# Nanobody substitutions against a Thermaerobacter DUF370 protein

The target is a DUF370 domain-containing protein from Thermaerobacter.

Target sequence: MFLHIGSDAILPCREIVAILDAELLRHSQAVRDLVALQQLEKRVTDLSGGQPRSIVVADRGIFLSPISVLTLRRRGNVLLTEGTAPAR

Starting nanobody, numbered sequentially along the chain: EVQLVESGGGLVQPGGSLRLSCAASGSSFSEYLVAWYRQAPGKGRELVAGITNSGATKYADSVKGRFTISRDNAKNTLYLQMNSLRPEDTAVYYCAFREFSGSPVTNPLYWGQGTLVTVSS

Folding the sequences together gives this model.
Amino acid sequence: MFLHIGSDAILPCREIVAILDAELLRHSQAVRDLVALQQLEKRVTDLSGGQPRSIVVADRGIFLSPISVLTLRRRGNVLLTEGTAPAR
Amino acid sequence: EVQLVESGGGLVQPGGSLRLSCAASGSSFSEYLVAWYRQAPGKGRELVAGITNSGATKYADSVKGRFTISRDNAKNTLYLQMNSLRPEDTAVYYCAFREFSGSPVTNPLYWGQGTLVTVSS
Repeated sequence: MFLHIGSDAILPCREIVAILDAELLRHSQAVRDLVALQQLEKRVTDLSGGQPRSIVVADRGIFLSPISVLTLRRRGNVLLTEGTAPAR
Repeated sequence: EVQLVESGGGLVQPGGSLRLSCAASGSSFSEYLVAWYRQAPGKGRELVAGITNSGATKYADSVKGRFTISRDNAKNTLYLQMNSLRPEDTAVYYCAFREFSGSPVTNPLYWGQGTLVTVSS
């Protein structure tokens, strides 16, 4: 089970901890701290060219995605809801 | 445009203590993610400790409980208190600054020139 998160990047769904709105970089010190501390260990990947729509928190690090939270969550929900949609 | 000057390195015996300082000039210190890295001879540069503008910290496992990072935004100065020093702590220590604005990956990382810490009998 894999989720496409932008560019050529895919992640196993089981490794995804959270999908956050990129606006939280403006509004949440906790989210800024999380991203900043991961960057100190080079565990932040920008797939968005500097204009992220979402923040994908995974076991291996943080991915700044150009894809909206709604779109990523919808993709993940389809994959996680027992495969009912893929029959089509 | 940002200049970083480390100081406080030197020769110390095992079990001793040192306090490193990093003074920043050229812009406001309070908006930066700041950290100490170190590089031992023949090794890559590794994170020692970092602190965000809100005071959240992260330490390498090898230094937890012995080293303390702190910042004084009024003096534009970053500190590393190093206690219970061991020979394996011998390295050149660098301070590094990164802006919080924009994408964390695209913001420049500024380095100091380094200060040598030698822990030896």

All structures, and all judgments of whether a change strengthens, weakens or maintains binding, are computed rather than measured.

## CDR3 and CDR2

S103H leaves predicted affinity about the same as that of the starting design, which remains the reference. Ser103, in CDR3, has no steady contact, whereas histidine rests against target Gly50 and hydrogen-bonds to its backbone. Burying a polar ring may cost as much as the new bond returns.

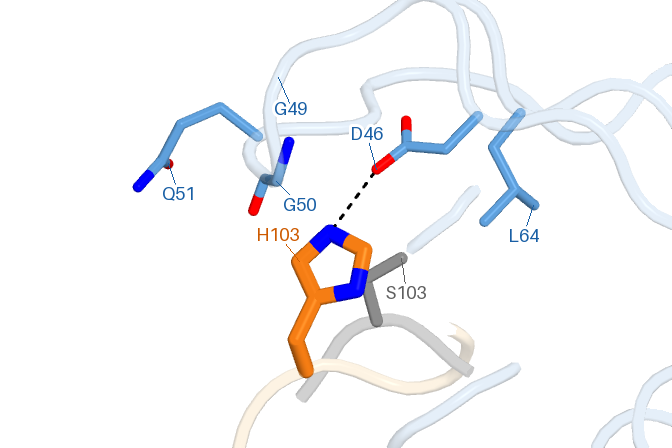
S103H near target Gly50 and Gln51, with the old side chain gray, the new one orange and target residues blue. Throughout, dashed lines are the polar contacts of just the one model drawn; a bond that most other predictions lack is treated as absent in the text.

A56H, in CDR2, is predicted to bind far more weakly and is set aside. Ala56 lies against target Asp33, but the histidine mutant cannot be placed on the target with confidence. The likely inference is that a large side chain fits poorly so close to the helix.

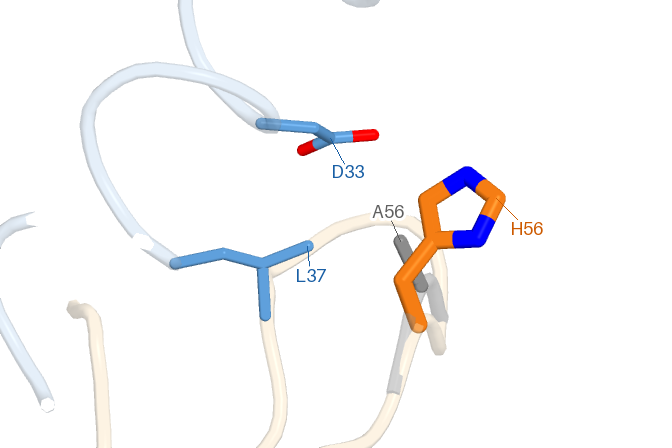
A56H beside target Asp33 and Leu37.

R98M with S103T, both in CDR3, scores above the reference and replaces it. Arg98 only grazes target Gln39, while methionine packs against it, perhaps because a flexible, uncharged chain is easier to bury. Thr103 makes a faint contact with target Gly50 that serine lacked. The gain belongs to the pair, and comes despite the loss of the hydrogen bond from binder Asn53 to target Gln29.

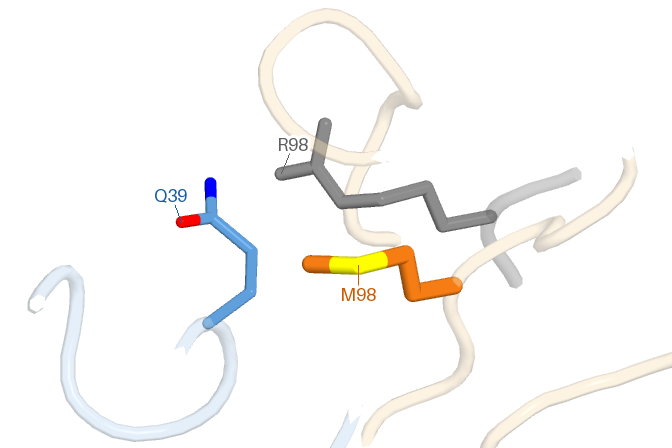
R98M next to target Gln39.

T106S has little effect on predicted affinity and is not kept. Thr106, in CDR3, has no stable partner, and serine merely brushes target Gln39, so the missing methyl group appears to matter little.

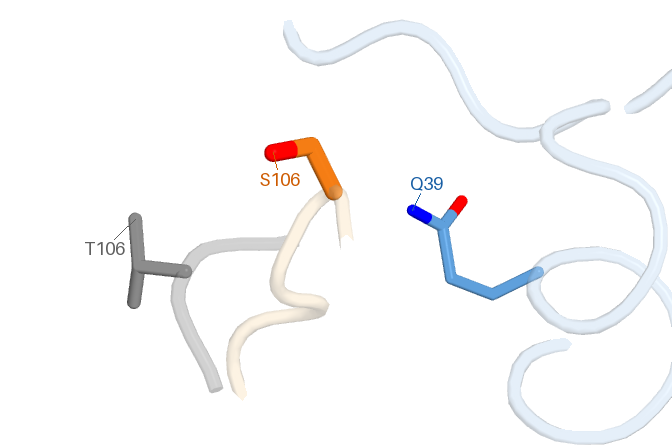
T106S near target Gln39, with the old binder laid onto the new pose.

## CDR1 and the surface around target Leu40

S28T scores level with the reference, which stays in place. Neither serine nor threonine at this CDR1 position holds a contact with the target, consistent with a neutral result.

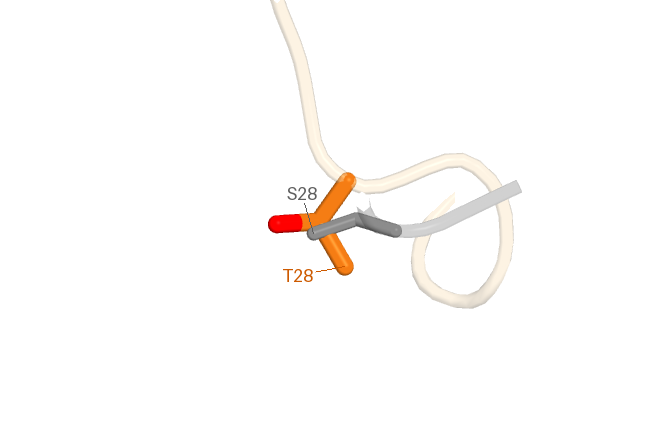
S28T, with no target residue close enough to be drawn.

Combining A35L, T57L and P104L is predicted to destabilize the complex severely, and none is retained. In the reference, Ala35 of CDR1 meets target Leu40, Thr57 of CDR2 skims target Leu37, and Pro104 of CDR3 sits on target Val35. The mutant has no reliable pose. Leucine could crowd a spot that alanine already fills, but the individual effects cannot be separated.

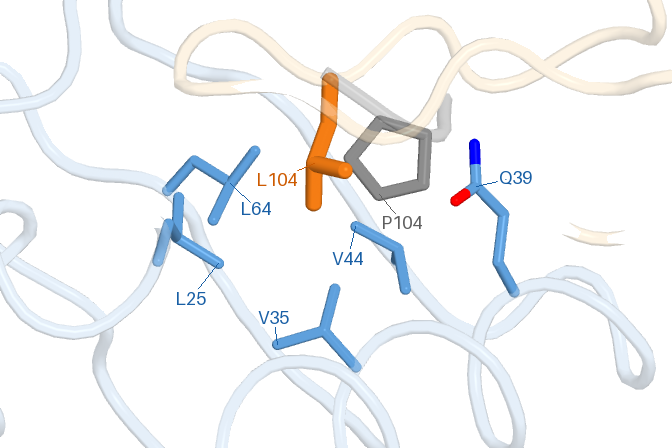
P104L among target Leu25, Val35, Gln39, Val44 and Leu64.

With F100Y, predicted affinity is essentially unchanged, as is the reference. Phe100, in CDR3, packs against target Arg32 and Ala36. Tyrosine keeps that packing and hydrogen-bonds to the Arg32 backbone, and the bond from binder Asn53 to target Gln29 returns. These polar contacts bring no clear gain, possibly because they only replace bonds to water.

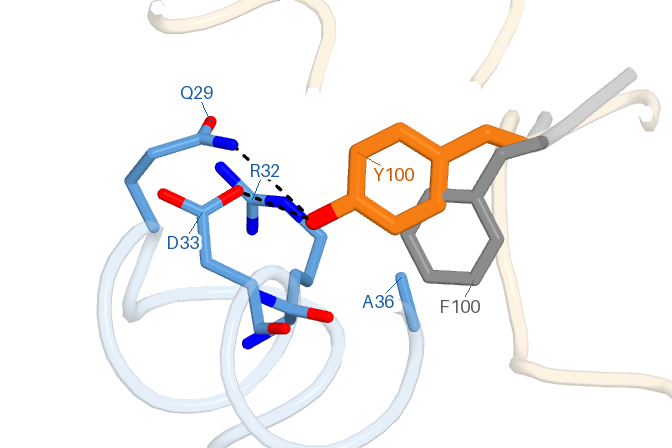
F100Y beside target Gln29, Arg32, Asp33 and Ala36.

The mutant carrying L33I, G50L and P104V scores far below the reference and is dropped. Beforehand, Leu33 of CDR1 covers target Ala36 and Leu40, Gly50 of CDR2 lightly touches target Leu37 and Leu40, and binder Pro104 contacts target Val35. No dependable pose is found afterwards. Replacing glycine with leucine right by the helix could cause a clash, though the other substitutions may contribute.

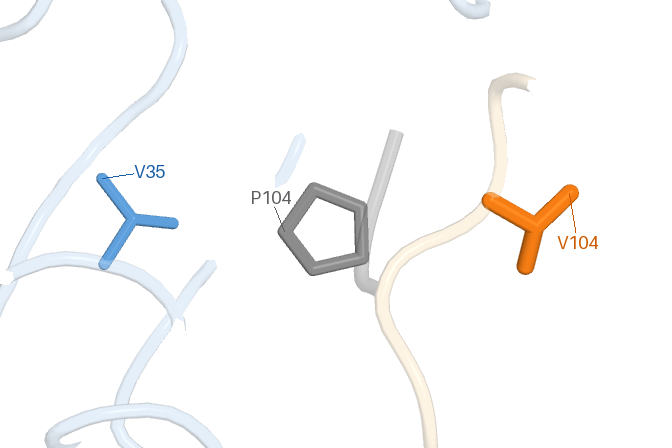
P104V near target Val35, with the mutant laid onto the earlier design's pose.

L33T is expected to enhance affinity and becomes the reference. Threonine gives up leucine's contact with target Ala36 but stays against target Leu40. Binder Met98 now reaches Ala36, and binder Asn53 regains its hydrogen bond to target Gln29. The shorter side chain may leave room for its neighbors to settle against the helix.

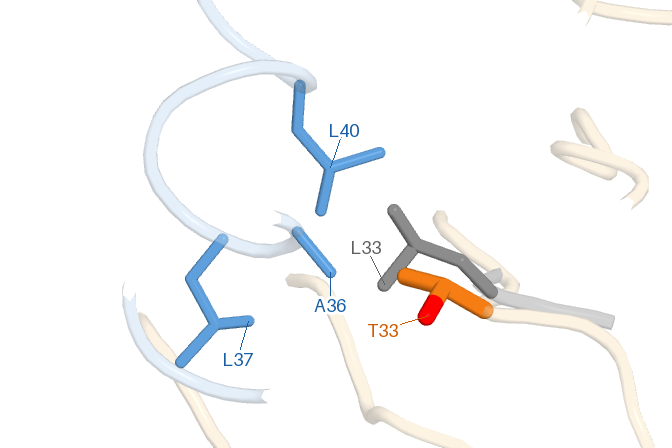
L33T facing target Ala36, Leu37 and Leu40.

For G50N with L109F, predicted affinity is much lower, so neither is carried forward. Binder Gly50 sits just within reach of target Leu37 and Leu40, while Leu109 of CDR3 has no steady contact. The mutant's placement is too uncertain to read new contacts. As with G50L, a side chain at position 50 may obstruct the helix, though neither substitution is tested alone.

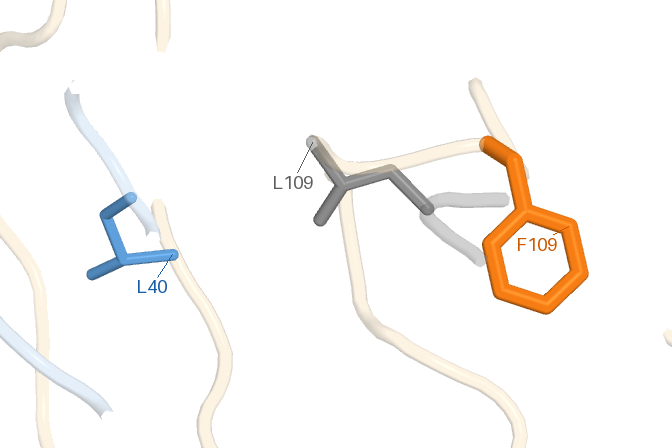
L109F near target Leu40, with the mutant laid onto the earlier design's pose.

## CDR3 and CDR2 along the target helix

Together, P104R, T106S and L109E are predicted to bind more tightly, and this mutant becomes the reference. None of the replaced CDR3 residues has a steady contact in the outgoing reference, and neither does the new Arg104 or Glu109. Ser106, however, hydrogen-bonds through its backbone to target Gln39. Elsewhere in the loop, the backbones of Phe100 and Gly102 bond to target Arg32, Thr103 meets target Leu25, and Val105 leaves target Asp46.

This pattern suggests that the loop has repositioned, perhaps helped by losing a rigid proline and placing charges toward solvent. T106S alone was neutral in an earlier background, and no single substitution can take the credit.

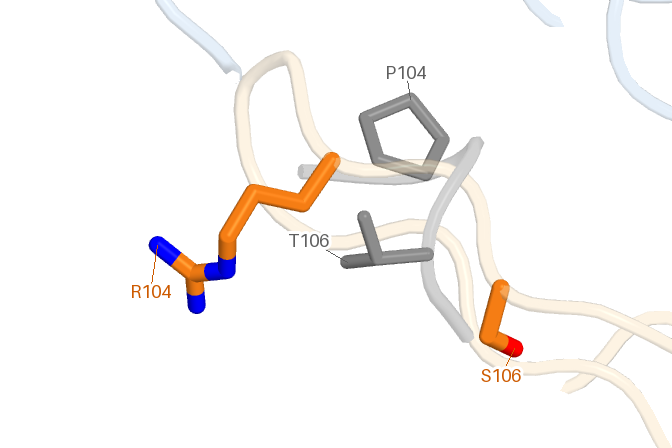
P104R and T106S, with no target residue close enough to be drawn.

S54P, F100Y and V105I in combination are expected to reduce affinity and are not adopted. In CDR2, Pro54 still touches target Gln29 but lacks serine's hydroxyl and loses its hydrogen bond to target Asp33. Tyr100 bonds to Asp33, while giving up phenylalanine's backbone bond to target Arg32 and its contact with target Val35. Ile105 keeps valine's contact with target Gln39 but trades Val35 for target Val44 and Leu64.

Binder Asn53, Gly102 and Thr103 also lose hydrogen bonds, and binder Lys58 comes near the like charge of target Arg43. The new packing apparently fails to offset the disrupted polar network.

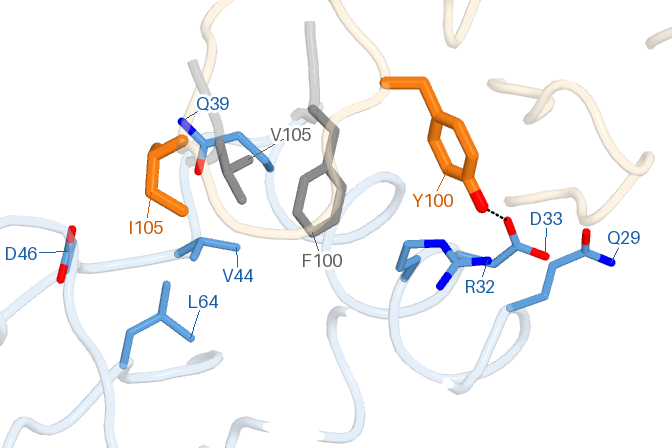
F100Y and V105I with target Arg32, Asp33, Gln39, Val44 and Leu64.

M98T plus F100Q is predicted to destabilize the complex, leaving the reference as it is. Met98 spans target Ala36 and Gln39, whereas threonine only grazes target Leu40. Gln100 retains Ala36 but loses phenylalanine's hold on target Arg32 and Val35. Hydrogen bonds from binder Gly102, Thr103 and Ser106 disappear too, suggesting that hydrophobic bulk at one or both positions helps seat CDR3.

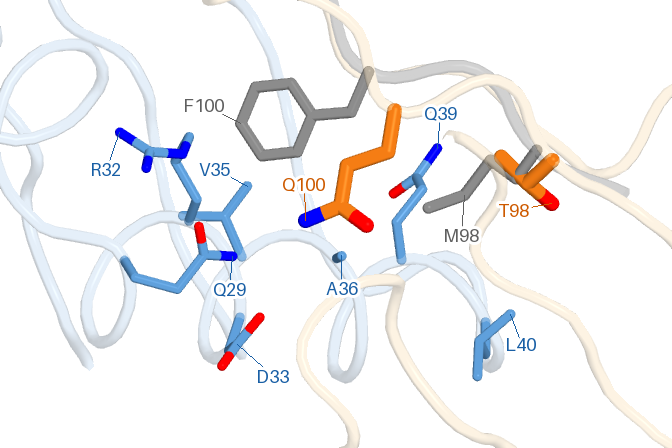
F100Q and M98T along target Arg32, Val35, Ala36, Gln39 and Leu40.

G102A with N107S scores below the reference and is discarded. Ala102 touches target Arg26 in place of glycine's backbone bond to target Arg32. Ser107 hardly reaches target Gln39, to which the longer asparagine hydrogen-bonds. Binder Phe100 also loses its bond to Arg32, and Thr103 leaves target Leu25 and Gly50. The loop may need glycine's backbone freedom, asparagine's reach, or both.

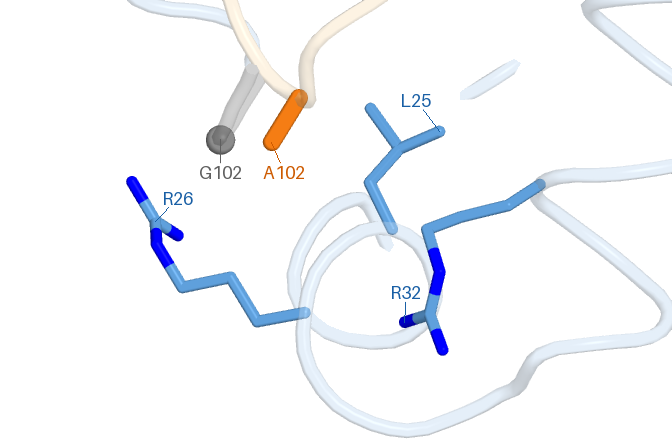
G102A near target Leu25, Arg26 and Arg32.

P108L is predicted to bind more weakly and is not kept. Pro108, in CDR3, packs against target Leu40, which leucine only skims despite its greater size. The backbone bonds from binder Phe100 and Gly102 to target Arg32 vanish as well, so proline's rigidity probably shapes the loop at a distance.

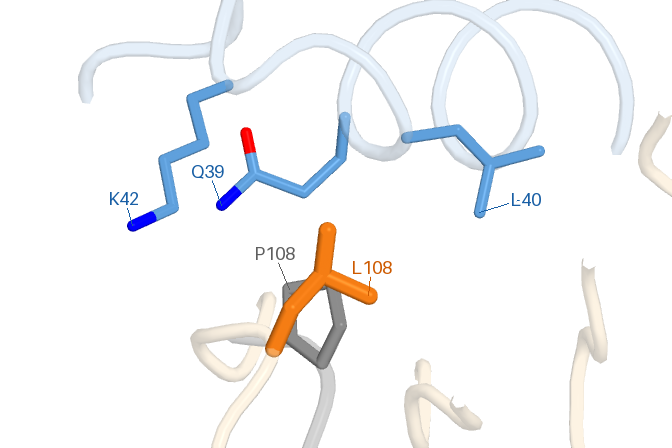
P108L beside target Gln39, Leu40 and Lys42.

When N53L, A56R and F100Y are combined, predicted affinity is far lower, and the reference stands. Leu53 cannot make asparagine's hydrogen bond to target Gln29 and finds no other partner. Arg56 contacts target Asp33, as alanine does, but forms no salt bridge. Tyr100 keeps only its packing on target Arg32, losing the backbone bond and target Val35 and Ala36.

Binder Lys58 gains packing on target Glu41, but Gly102 and Thr103 lose hydrogen bonds and Pro108 leaves target Leu40. Bulk at position 56 is a plausible contributor, given A56H, although it is not isolated here.

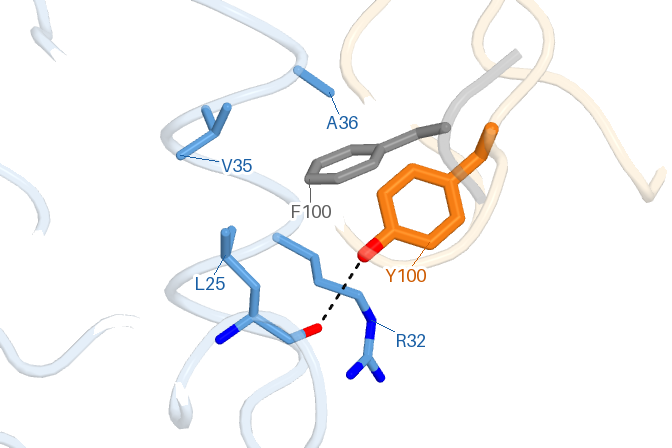
F100Y near target Leu25, Arg32, Val35 and Ala36.

## The complex as a whole

The best design carries L33T, R98M, S103T, P104R, T106S and L109E. It is predicted to bind far more tightly than the starting nanobody, with a confidently modelled interface.

Its sequence: EVQLVESGGGLVQPGGSLRLSCAASGSSFSEYTVAWYRQAPGKGRELVAGITNSGATKYADSVKGRFTISRDNAKNTLYLQMNSLRPEDTAVYYCAFMEFSGTRVSNPEYWGQGTLVTVSS

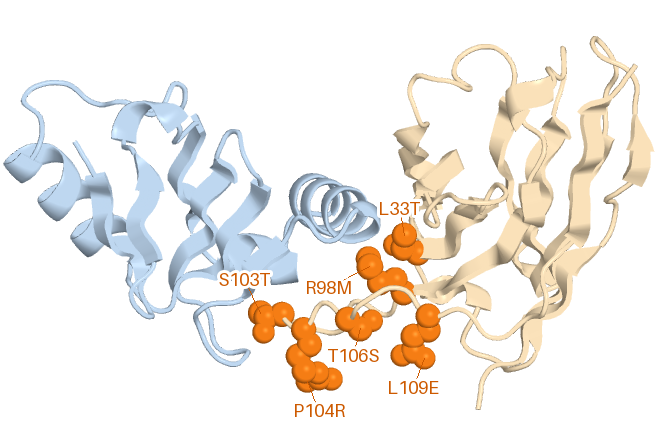
The whole complex, with the target pale blue, the binder pale orange and side chains that differ from the start shown as orange spheres.

## What the target wants from a binder

The predictions favor close coverage of the target's helical stretch from Leu25 to Glu41. Target Leu40 is the hydrophobic center, met by binder Thr33, Ala35, Leu47 and Pro108, with Tyr37 bonding to its backbone. Threonine is preferred to leucine at binder position 33, and proline to leucine at 108.

Target Gln29 and Asp33 suit the short polar side chains of binder Thr52, Asn53 and Ser54, while target Glu41 pairs with binder Lys58. These roles rest largely on modelled contacts, since none is tested by a single substitution.

In CDR3, the predictions favor methionine at 98 and an aromatic ring at 100 over target Ala36, with Val105 against target Val35. They also favor a loop shape that presents the Phe100 and Gly102 backbones to target Arg32, Thr103 to target Leu25 and Gly50, and Ser106 and Asn107 to target Gln39. Charged residues are accommodated at binder positions 104 and 109, without steady target contact.

Avoid bulk at binder position 56, and be wary of it at 35 and 50, where the evidence comes only from combined substitutions. Avoid changes that pull the CDR3 backbone away from target Arg32. An added hydrogen bond alone, as in S103H or F100Y, is not enough to raise predicted affinity.